# Shaping an antibody against a helix-turn-helix protein

The target is a helix-turn-helix DNA binding domain protein from an unclassified Benedictvirus, possibly just one domain of it. The binder is an antibody Fv, numbered sequentially along each chain.

Target: MDTSSTERTDRVVINLVVELDLEEYARGFGLVGARSARDDLKKIVLYTVQNELQRMGLQRCTIYRR

Starting design: VH: QVQLVQSGAEVKKPGSSVKVSCKASGGNYRRLIISWVRQAPGQGLEWMGWILLLGGITNYAQKFQGRVIITADESSNTAYMELNSLKSEDTAVYYCAKVRGPSPDDDDSDYANALDIWGQGTMVTVSS VL: DIVLTQTPLSLPVSLGDQASISCRSSQSLLDSDGDTFLHWYLQKPGQSPKLLIYKVSNRDSGVPDRFSGSGSGTDFTLKISRVEAEDLGVYFCSQADELLRFTFGAGTKLELK

Predicted complex (target, then binder):
């Protein structure tokens, strides 16, 4: 949530689906199983997008999972 | 258990740069995230940024954006923090610390976002 | 940035005393998943910080049960039921959001009277 009441902030909702073998993913990254793999993938997508927004100079952008 | 070992103390002149290394050993989790935190003498802790070693994804504190460069060498499991245009105010102990990863023993997604293992610290002194 | 305000900044004690340290956040730390990433670290003289309590109330491995954390929303407390000499040092509260952007309180120095 943007706490700056004087600045304009627009909200863009993005919906993504990734199809993959979670057990294969887990083995590739040293994770125990599919639950850890699912959570890891969600985190890496989030970190990757934030990293690109920062590289673009969009320092006031906030990204979060719903 | 992961262990973090940092490079040795440095004495620098104003205007120069410093590059501190942090070598991680142990652990099986391939998405190791190393955060950099500094502490000026007698002061508190100040977060600078982090890097995900695999792939080199970074996030920098706004205060340090443009002055700090955090990099990694995946093959040696080593993170580096370079701070440019040093000033006397940059005199501090620089720590690397690991973000807590998933459990090694069960399929548990309990992430604490905590810094659970810290390096020994690297003193950087900036003086003329 | 989220600001964490610790009180007191200095806490003189005698060994065996109870100690209580407050951390107040400028905004709620309850995230949309119901998690609260508020942590406590102890830095003993001449040492690196060490994780003490994570996610408000969970003791890290090897931390004695005389340490307890509590709180919610914006107000958090670390308590030590009976202070021992090894507990002396500076206590920091810290928060991290899901993007791992960290902030720290200014610290509370636990020291002998």
């Amino acid at each position: 949530m943007d706490t700056s009441s004087t600045e304009r902030t627009d909200r863009v909702v993005i919906n993504l689906v990734v199809e993959l073998d979670l057990e294969e993913y887990a083995r590739g990254f040293g994770l125990v199983g599919a639950r850890s793999a699912r959570d890891d993938l969600k985190k890496i997508v989030l970190y990757t997008v934030q990293n690109e927004l920062q590289r673009m100079g969009l320092q006031r952008c906030t990204i979060y999972r719903r | 258990q992961v262990q973090l070992v940092q490079s040795g103390a440095e004495v620098k002149k104003p205007g120069s740069s410093v590059k501190v290394s942090c070598k991680a050993s142990g652990g099986n989790y391939r998405r190791l995230i190393i955060s950099w935190v500094r502490q000026a003498p007698g002061q508190g802790l100040e977060w600078m940024g982090w890097i995900l070693l695999l792939g080199g994804i970074t996030n920098y504190a706004q205060k340090f954006q443009g002055r700090v460069i955090i990099t990694a060498d995946e093959s040696s499991n080593t993170a580096y923090m370079e701070l440019n245009s040093l000033k006397s105010e940059d005199t501090a102990v620089y720590y690397c610390a690991k973000v807590r990863g998933p459990s090694p023993d069960d399929d548990d997604s309990d992430y604490a976002n905590a810094l659970d293992i810290w390096g020994q610290g690297t003193m950087v002194t900036v003086s003329s | 940035d989220i600001v964490l305000t610790q009180t007191p900044l200095s806490l003189p004690v005698s060994l065996g005393d109870q100690a209580s340290i407050s951390c107040r956040s400028s905004q709620s730390l309850l995230d949309s998943d119901g998690d609260t990433f508020l942590h406590w670290y102890l830095q003993k003289p001449g040492q690196s910080p060490k994780l003490l309590i994570y996610k408000v109330s969970n003791r890290d491995s090897g931390v004695p049960d005389r340490f307890s954390g509590s709180g919610s929303g914006t107000d958090f407390t670390l308590k030590i039921s009976r202070v021992e000499a090894e507990d002396l040092g500076v206590y920091f509260c810290s928060q991290a959001d899901e993007l791992l952007r960290f902030t720290f309180g200014a610290g509370t120095k636990l020291e002998l009277k």

All structures and binding effects here are computational estimates that experiments would have to confirm.

Heavy CDR-H1 sits against target Phe29, Leu31 and Asp40, while CDR-H2 lies along the helix bearing target Tyr47 and Asn51. CDR-H3 reaches target residues 31 to 43, and light CDR-L3 meets target Leu46, Tyr47 and Arg65. Each round is compared with the baseline, the best design so far.

## Round 1

Changing heavy asparagine 59 to tyrosine and light serine 32 to glutamate is predicted to diminish binding. Heavy Asn59 only grazes target Gln50 and Gln54, and light Ser32 grazes target Arg65. Glutamate might seem suited to that arginine, but the variant cannot be placed reliably, leaving the cause unclear. The baseline stays.

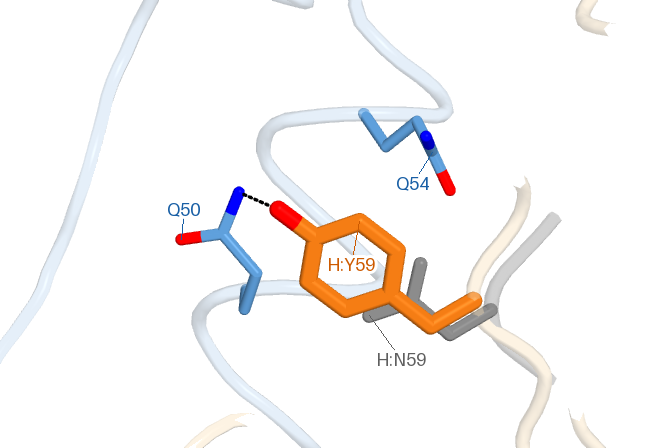
Heavy asparagine 59 to tyrosine near target Gln50 and Gln54, with the old side chain gray, the new orange and target residues blue. These views use one predicted model apiece and draw its polar contacts as dashes; the text counts only contacts that most of the models share.

## Round 2

The heavy chain takes arginine 30 to lysine, leucine 52 to isoleucine, serine 109 to valine and tyrosine 111 to arginine. Predicted binding is stronger, and all four enter the baseline.

Heavy Lys30 still rests against target Phe29, and a backbone hydrogen bond to it replaces the arginine's bond to target Gly28. Heavy Ile52 reaches target Tyr47, while heavy Val109 adds target Arg35 to the serine's contact with Asp39. This extra packing may offset heavy Arg111's looser contact with target Asp39 and Lys43, though no substitution is isolated.

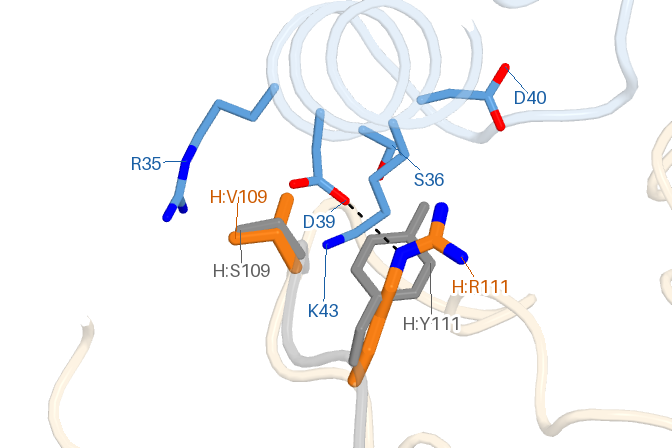
Heavy tyrosine 111 to arginine and serine 109 to valine, with target Arg35, Asp39 and Lys43.

## Round 3

With heavy tyrosine 29 to serine and proline 102 to isoleucine, the design is far less likely to bind, by the model. Both original residues lean on target Leu31, and the tyrosine also hydrogen-bonds to target Asp40. No dependable pose emerges, but serine is probably too short to do both jobs. Neither is kept.

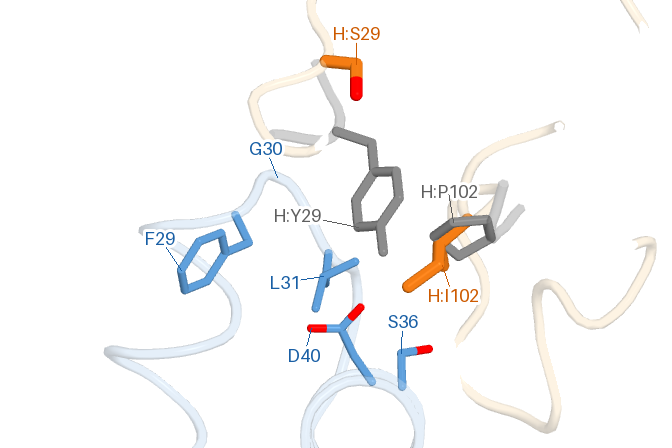
Heavy proline 102 to isoleucine and tyrosine 29 to serine, with target Leu31 and Asp40.

## Round 4

Heavy asparagine 28 to serine, lysine 30 to asparagine and aspartate 107 to serine, plus light glutamate 98 to tyrosine, are predicted to be strongly deleterious. In the baseline, which stands, heavy Asp107 hydrogen-bonds to target Gly33, Arg35 and Ser36, and light Glu98 forms a salt bridge with target Arg65. Losing these acids may matter, but the variant's placement is too uncertain to tell.

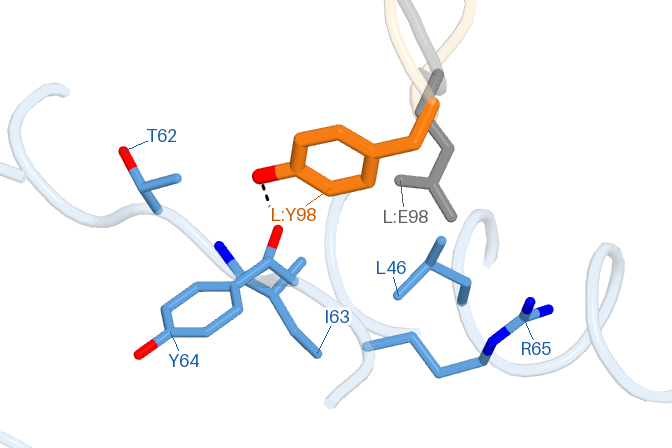
Light glutamate 98 to tyrosine, with target Leu46 and Arg65.

## Round 5

Heavy asparagine 59 to serine and valine 109 to serine give weaker predicted binding and are dropped. Heavy position 59 stays marginal, whereas Ser109 loses the valine's contact with target Arg35 and Asp39. Heavy Ile52's packing and light Glu98's salt bridge also disappear, suggesting a wider loosening.

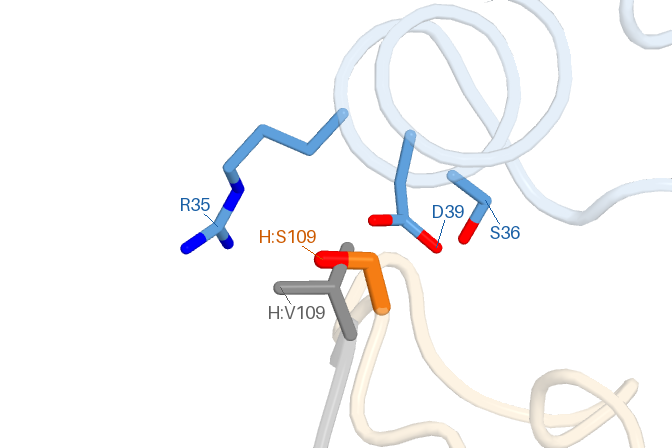
Heavy valine 109 to serine, with target Arg35, Ser36 and Asp39.

## Round 6

Heavy asparagine 28 to threonine and aspartate 108 to arginine are predicted to boost binding, and both carry forward. Before and after, heavy position 28 merely brushes target Phe29 and Gly30, as heavy position 108 does target Ser36. The contacts do not explain the gain.

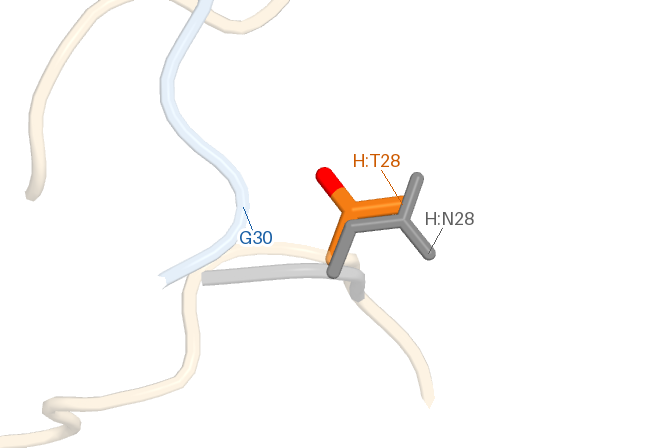
Heavy asparagine 28 to threonine, beside target Gly30.

## Round 7

Changing heavy aspartate 107 to serine and arginine 111 to leucine is expected to make a much weaker binder, so the baseline holds. Heavy Asp107 bonds to the target backbone from Gly33 through Ser36, where a helix begins. Exposed backbone NH groups at a helix start typically suit a carboxylate. The serine retains only a bond from its own backbone to target Ser36 and a contact with Val32.

Heavy Leu111 settles against target Asp39 and Lys43 and removes a positive charge near target Arg65, but heavy Val109 loses its packing.

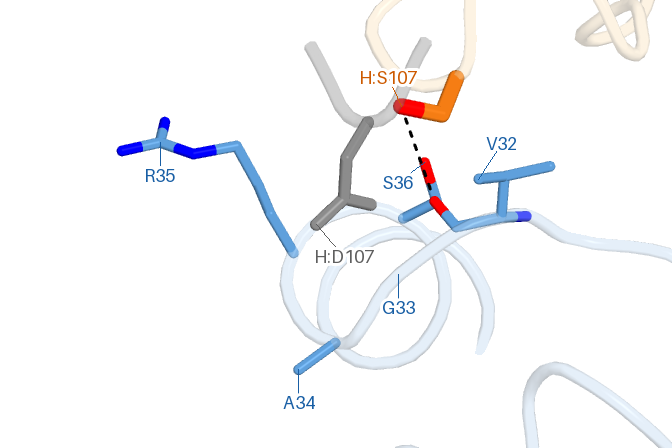
Heavy aspartate 107 to serine, with target Val32 through Ser36.

## Round 8

Predicted binding is much weaker with heavy aspartate 107 to tyrosine and arginine 111 to valine. Neither new residue keeps a lasting hold on the target. A bulky ring apparently cannot replace the aspartate's compact hydrogen-bond network. Both are discarded.

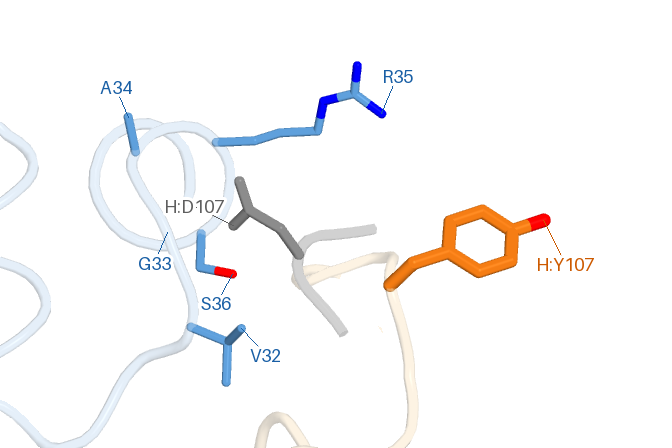
Heavy aspartate 107 to tyrosine, with target Val32 through Ser36.

## Round 9

Heavy threonine 28 to aspartate and aspartate 107 to serine are predicted to diminish binding sharply and are set aside. Heavy position 28 remains peripheral, while Ser107 only skims target Arg35. Heavy Arg111 is unchanged here, which strengthens the inference that losing Asp107 is costly.

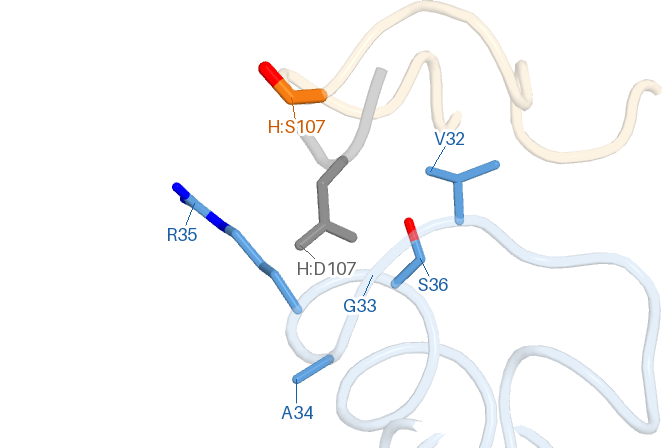
Heavy aspartate 107 to serine, beside target Gly33, Arg35 and Ser36.

## Round 10

Heavy proline 104 to phenylalanine and light leucine 99 to phenylalanine leave the design far less likely to bind, by the model. The proline hardly meets target Val32, but the leucine nestles among target Leu46, Gln50 and Ile63. A ring might crowd that site, though the variant has no trustworthy pose to show it. Neither is adopted.

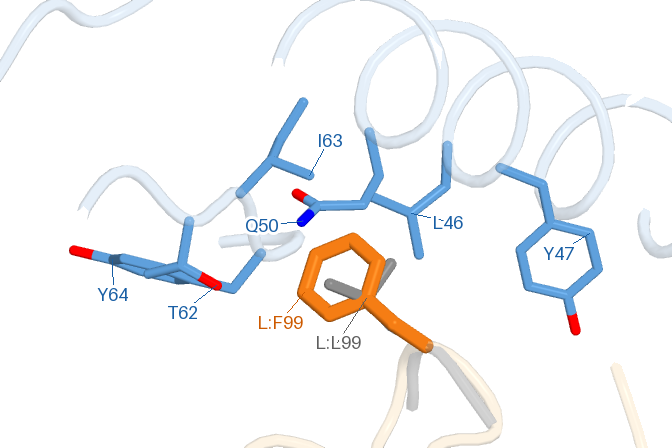
Light leucine 99 to phenylalanine, laid onto the baseline pose, with target Leu46, Gln50 and Ile63.

## Round 11

Heavy threonine 28 to glutamate and isoleucine 57 to phenylalanine, with light serine 32 to glycine and glutamate 98 to leucine, are predicted to be strongly deleterious. Heavy Phe57 keeps the isoleucine's contacts with target Ile44, Thr48 and Asn51, yet neighbouring heavy residues lose contacts with target Asn51 and Gln54. Light Leu98 cannot form the salt bridge to target Arg65. Either loss could contribute, and the baseline remains.

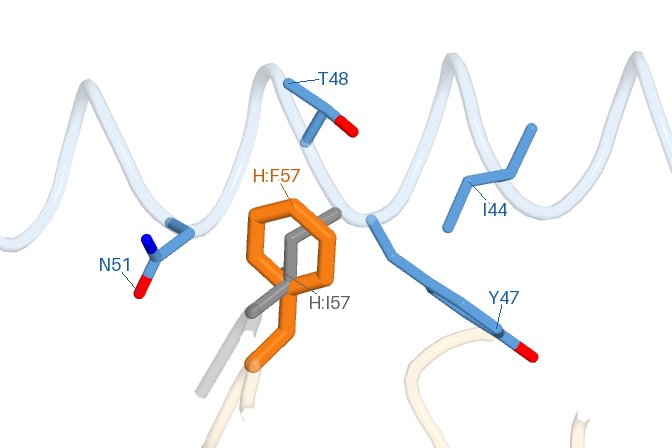
Heavy isoleucine 57 to phenylalanine, with target Ile44, Tyr47, Thr48 and Asn51.

## Round 12

Reverting heavy threonine 28 to asparagine and valine 109 to serine gives much weaker predicted binding, so neither is kept. Both positions fall out of contact, and heavy Lys30 loses its backbone bond to target Phe29. Valine's methyl groups may suit the carbon portions of target Arg35 and Asp39 better than a hydroxyl does.

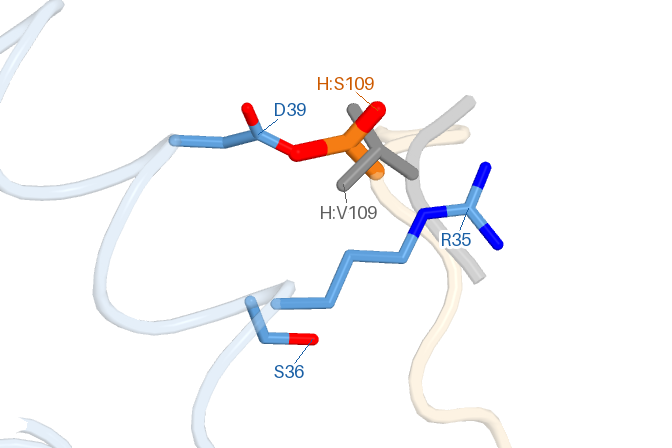
Heavy valine 109 to serine, near target Arg35 and Asp39.

## Round 13

Heavy aspartate 106 to glutamate and aspartate 107 to proline are expected to yield a far weaker binder and are dropped. Heavy position 106 loses its faint contact. Pro107 touches target Val32 but has no side-chain group for hydrogen bonding. Heavy Tyr29 also releases target Asp40, suggesting that the disruption spreads.

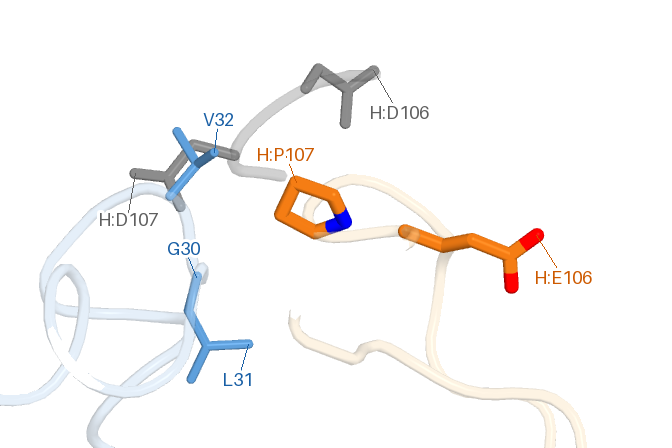
Heavy aspartate 107 to proline and aspartate 106 to glutamate, with the old binder laid onto the new pose near target Gly30, Leu31 and Val32.

## Round 14

The heavy chain takes isoleucine 52 to leucine, aspartate 106 to isoleucine, aspartate 107 to proline and valine 109 to serine. Predicted binding falls steeply, and the baseline stays. The Asp107 network vanishes, along with packing at heavy positions 29, 52 and 109. Heavy Arg108 now approaches target Arg35, probably unfavourably. New hydrogen bonds to target Gly28 and Thr62 apparently cannot compensate.

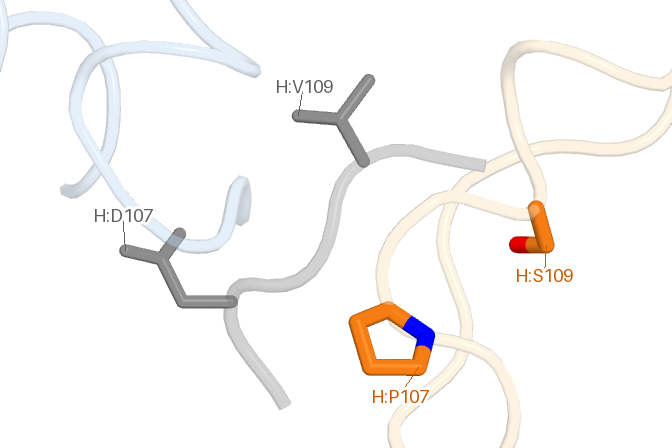
Heavy aspartate 107 to proline and valine 109 to serine, with the old binder laid onto the new pose and no target residue near enough to draw.

## Round 15

With heavy lysine 30 to arginine and valine 109 to serine, the design is less likely to bind, by the model. Heavy Arg30 preserves the contacts with target Phe29 and adds a bond to target Gly28, while heavy Ser109 only grazes target Arg35 and Asp39. Lost valine packing is therefore the likelier cause. Neither carries forward.

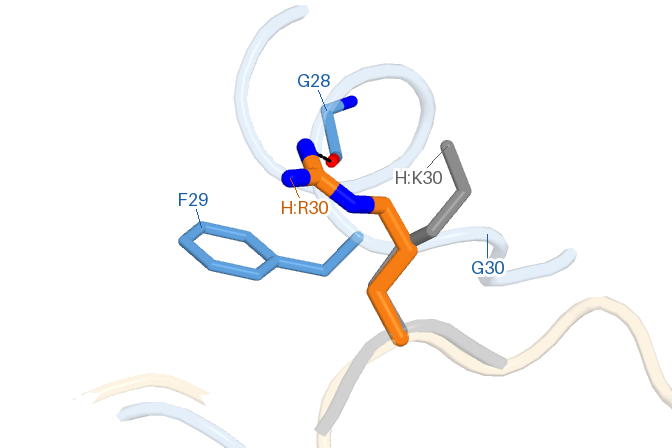
Heavy lysine 30 to arginine, with target Gly28, Phe29 and Gly30.

## Round 16

Heavy threonine 28 to leucine and tyrosine 29 to asparagine are predicted to diminish binding greatly and are discarded. Neither maintains contact with the target. Like serine, asparagine presumably lacks the ring and reach needed to cover target Leu31 while bonding to Asp40.

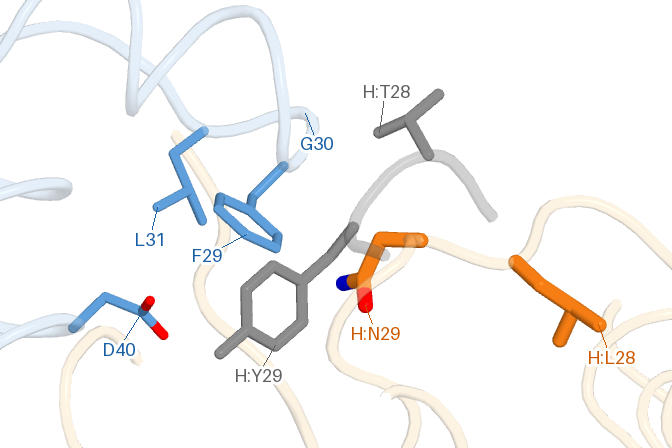
Heavy tyrosine 29 to asparagine and threonine 28 to leucine, with target Phe29, Leu31 and Asp40.

## Round 17

Heavy threonine 58 to leucine and alanine 114 to aspartate are predicted to be beneficial, and both join the baseline. Heavy Leu58 keeps the backbone hydrogen bond to target Asn51 but gives up the side-chain one. Heavy position 114 stays off the interface, and heavy Ile52 loses target Tyr47. These contacts leave the improvement unexplained.

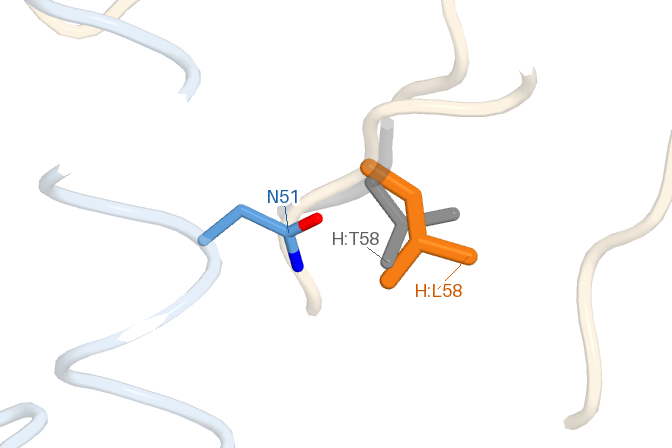
Heavy threonine 58 to leucine, beside target Asn51.

## What this target wants

The best design combines rounds 2, 6 and 17. Its predicted binding is far stronger than the start's, with a confidently modelled interface.

Final design: VH: QVQLVQSGAEVKKPGSSVKVSCKASGGTYKRLIISWVRQAPGQGLEWMGWIILLGGILNYAQKFQGRVIITADESSNTAYMELNSLKSEDTAVYYCAKVRGPSPDDDRVDRANDLDIWGQGTMVTVSS VL: DIVLTQTPLSLPVSLGDQASISCRSSQSLLDSDGDTFLHWYLQKPGQSPKLLIYKVSNRDSGVPDRFSGSGSGTDFTLKISRVEAEDLGVYFCSQADELLRFTFGAGTKLELK

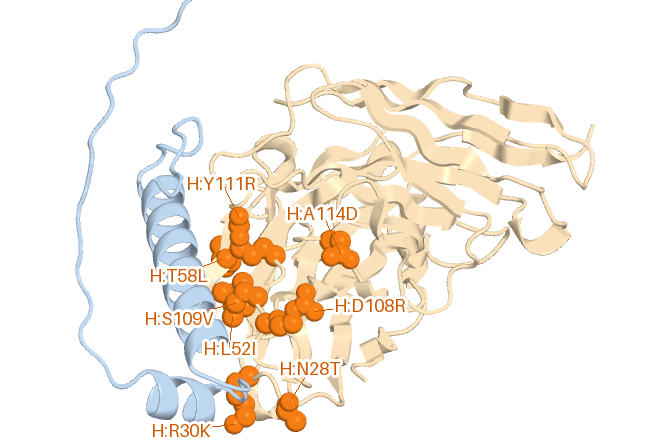
The final complex, with the target pale blue, the binder pale orange and side chains that differ from the start as orange spheres.

Because substitutions always come in groups, preferences at single positions are inferences. The predictions most consistently favor aspartate at heavy 107, hydrogen-bonding to target Gly33 through Ser36. They also favor tyrosine at heavy 29, spanning target Leu31 and Asp40, and a small hydrophobic valine at heavy 109 against target Arg35 and Asp39.

The favored design keeps hydrophobic side chains at heavy Trp50 and Ile57 and light Leu99 and Leu100, along the helix around target Tyr47. It also pairs charges, with heavy Arg31 meeting target Asp40 and light Asp33 taking over from Glu98 at target Arg65. Heavy Arg31 and Trp50 and light Asp33 and Leu100 are never varied, so their importance is untested.

The predictions argue against serine, tyrosine or proline at heavy 107, short polar residues at heavy 29, and serine at heavy 109. More tentatively, they discourage phenylalanine at heavy 57 or light 99 and removing the acid at light 98.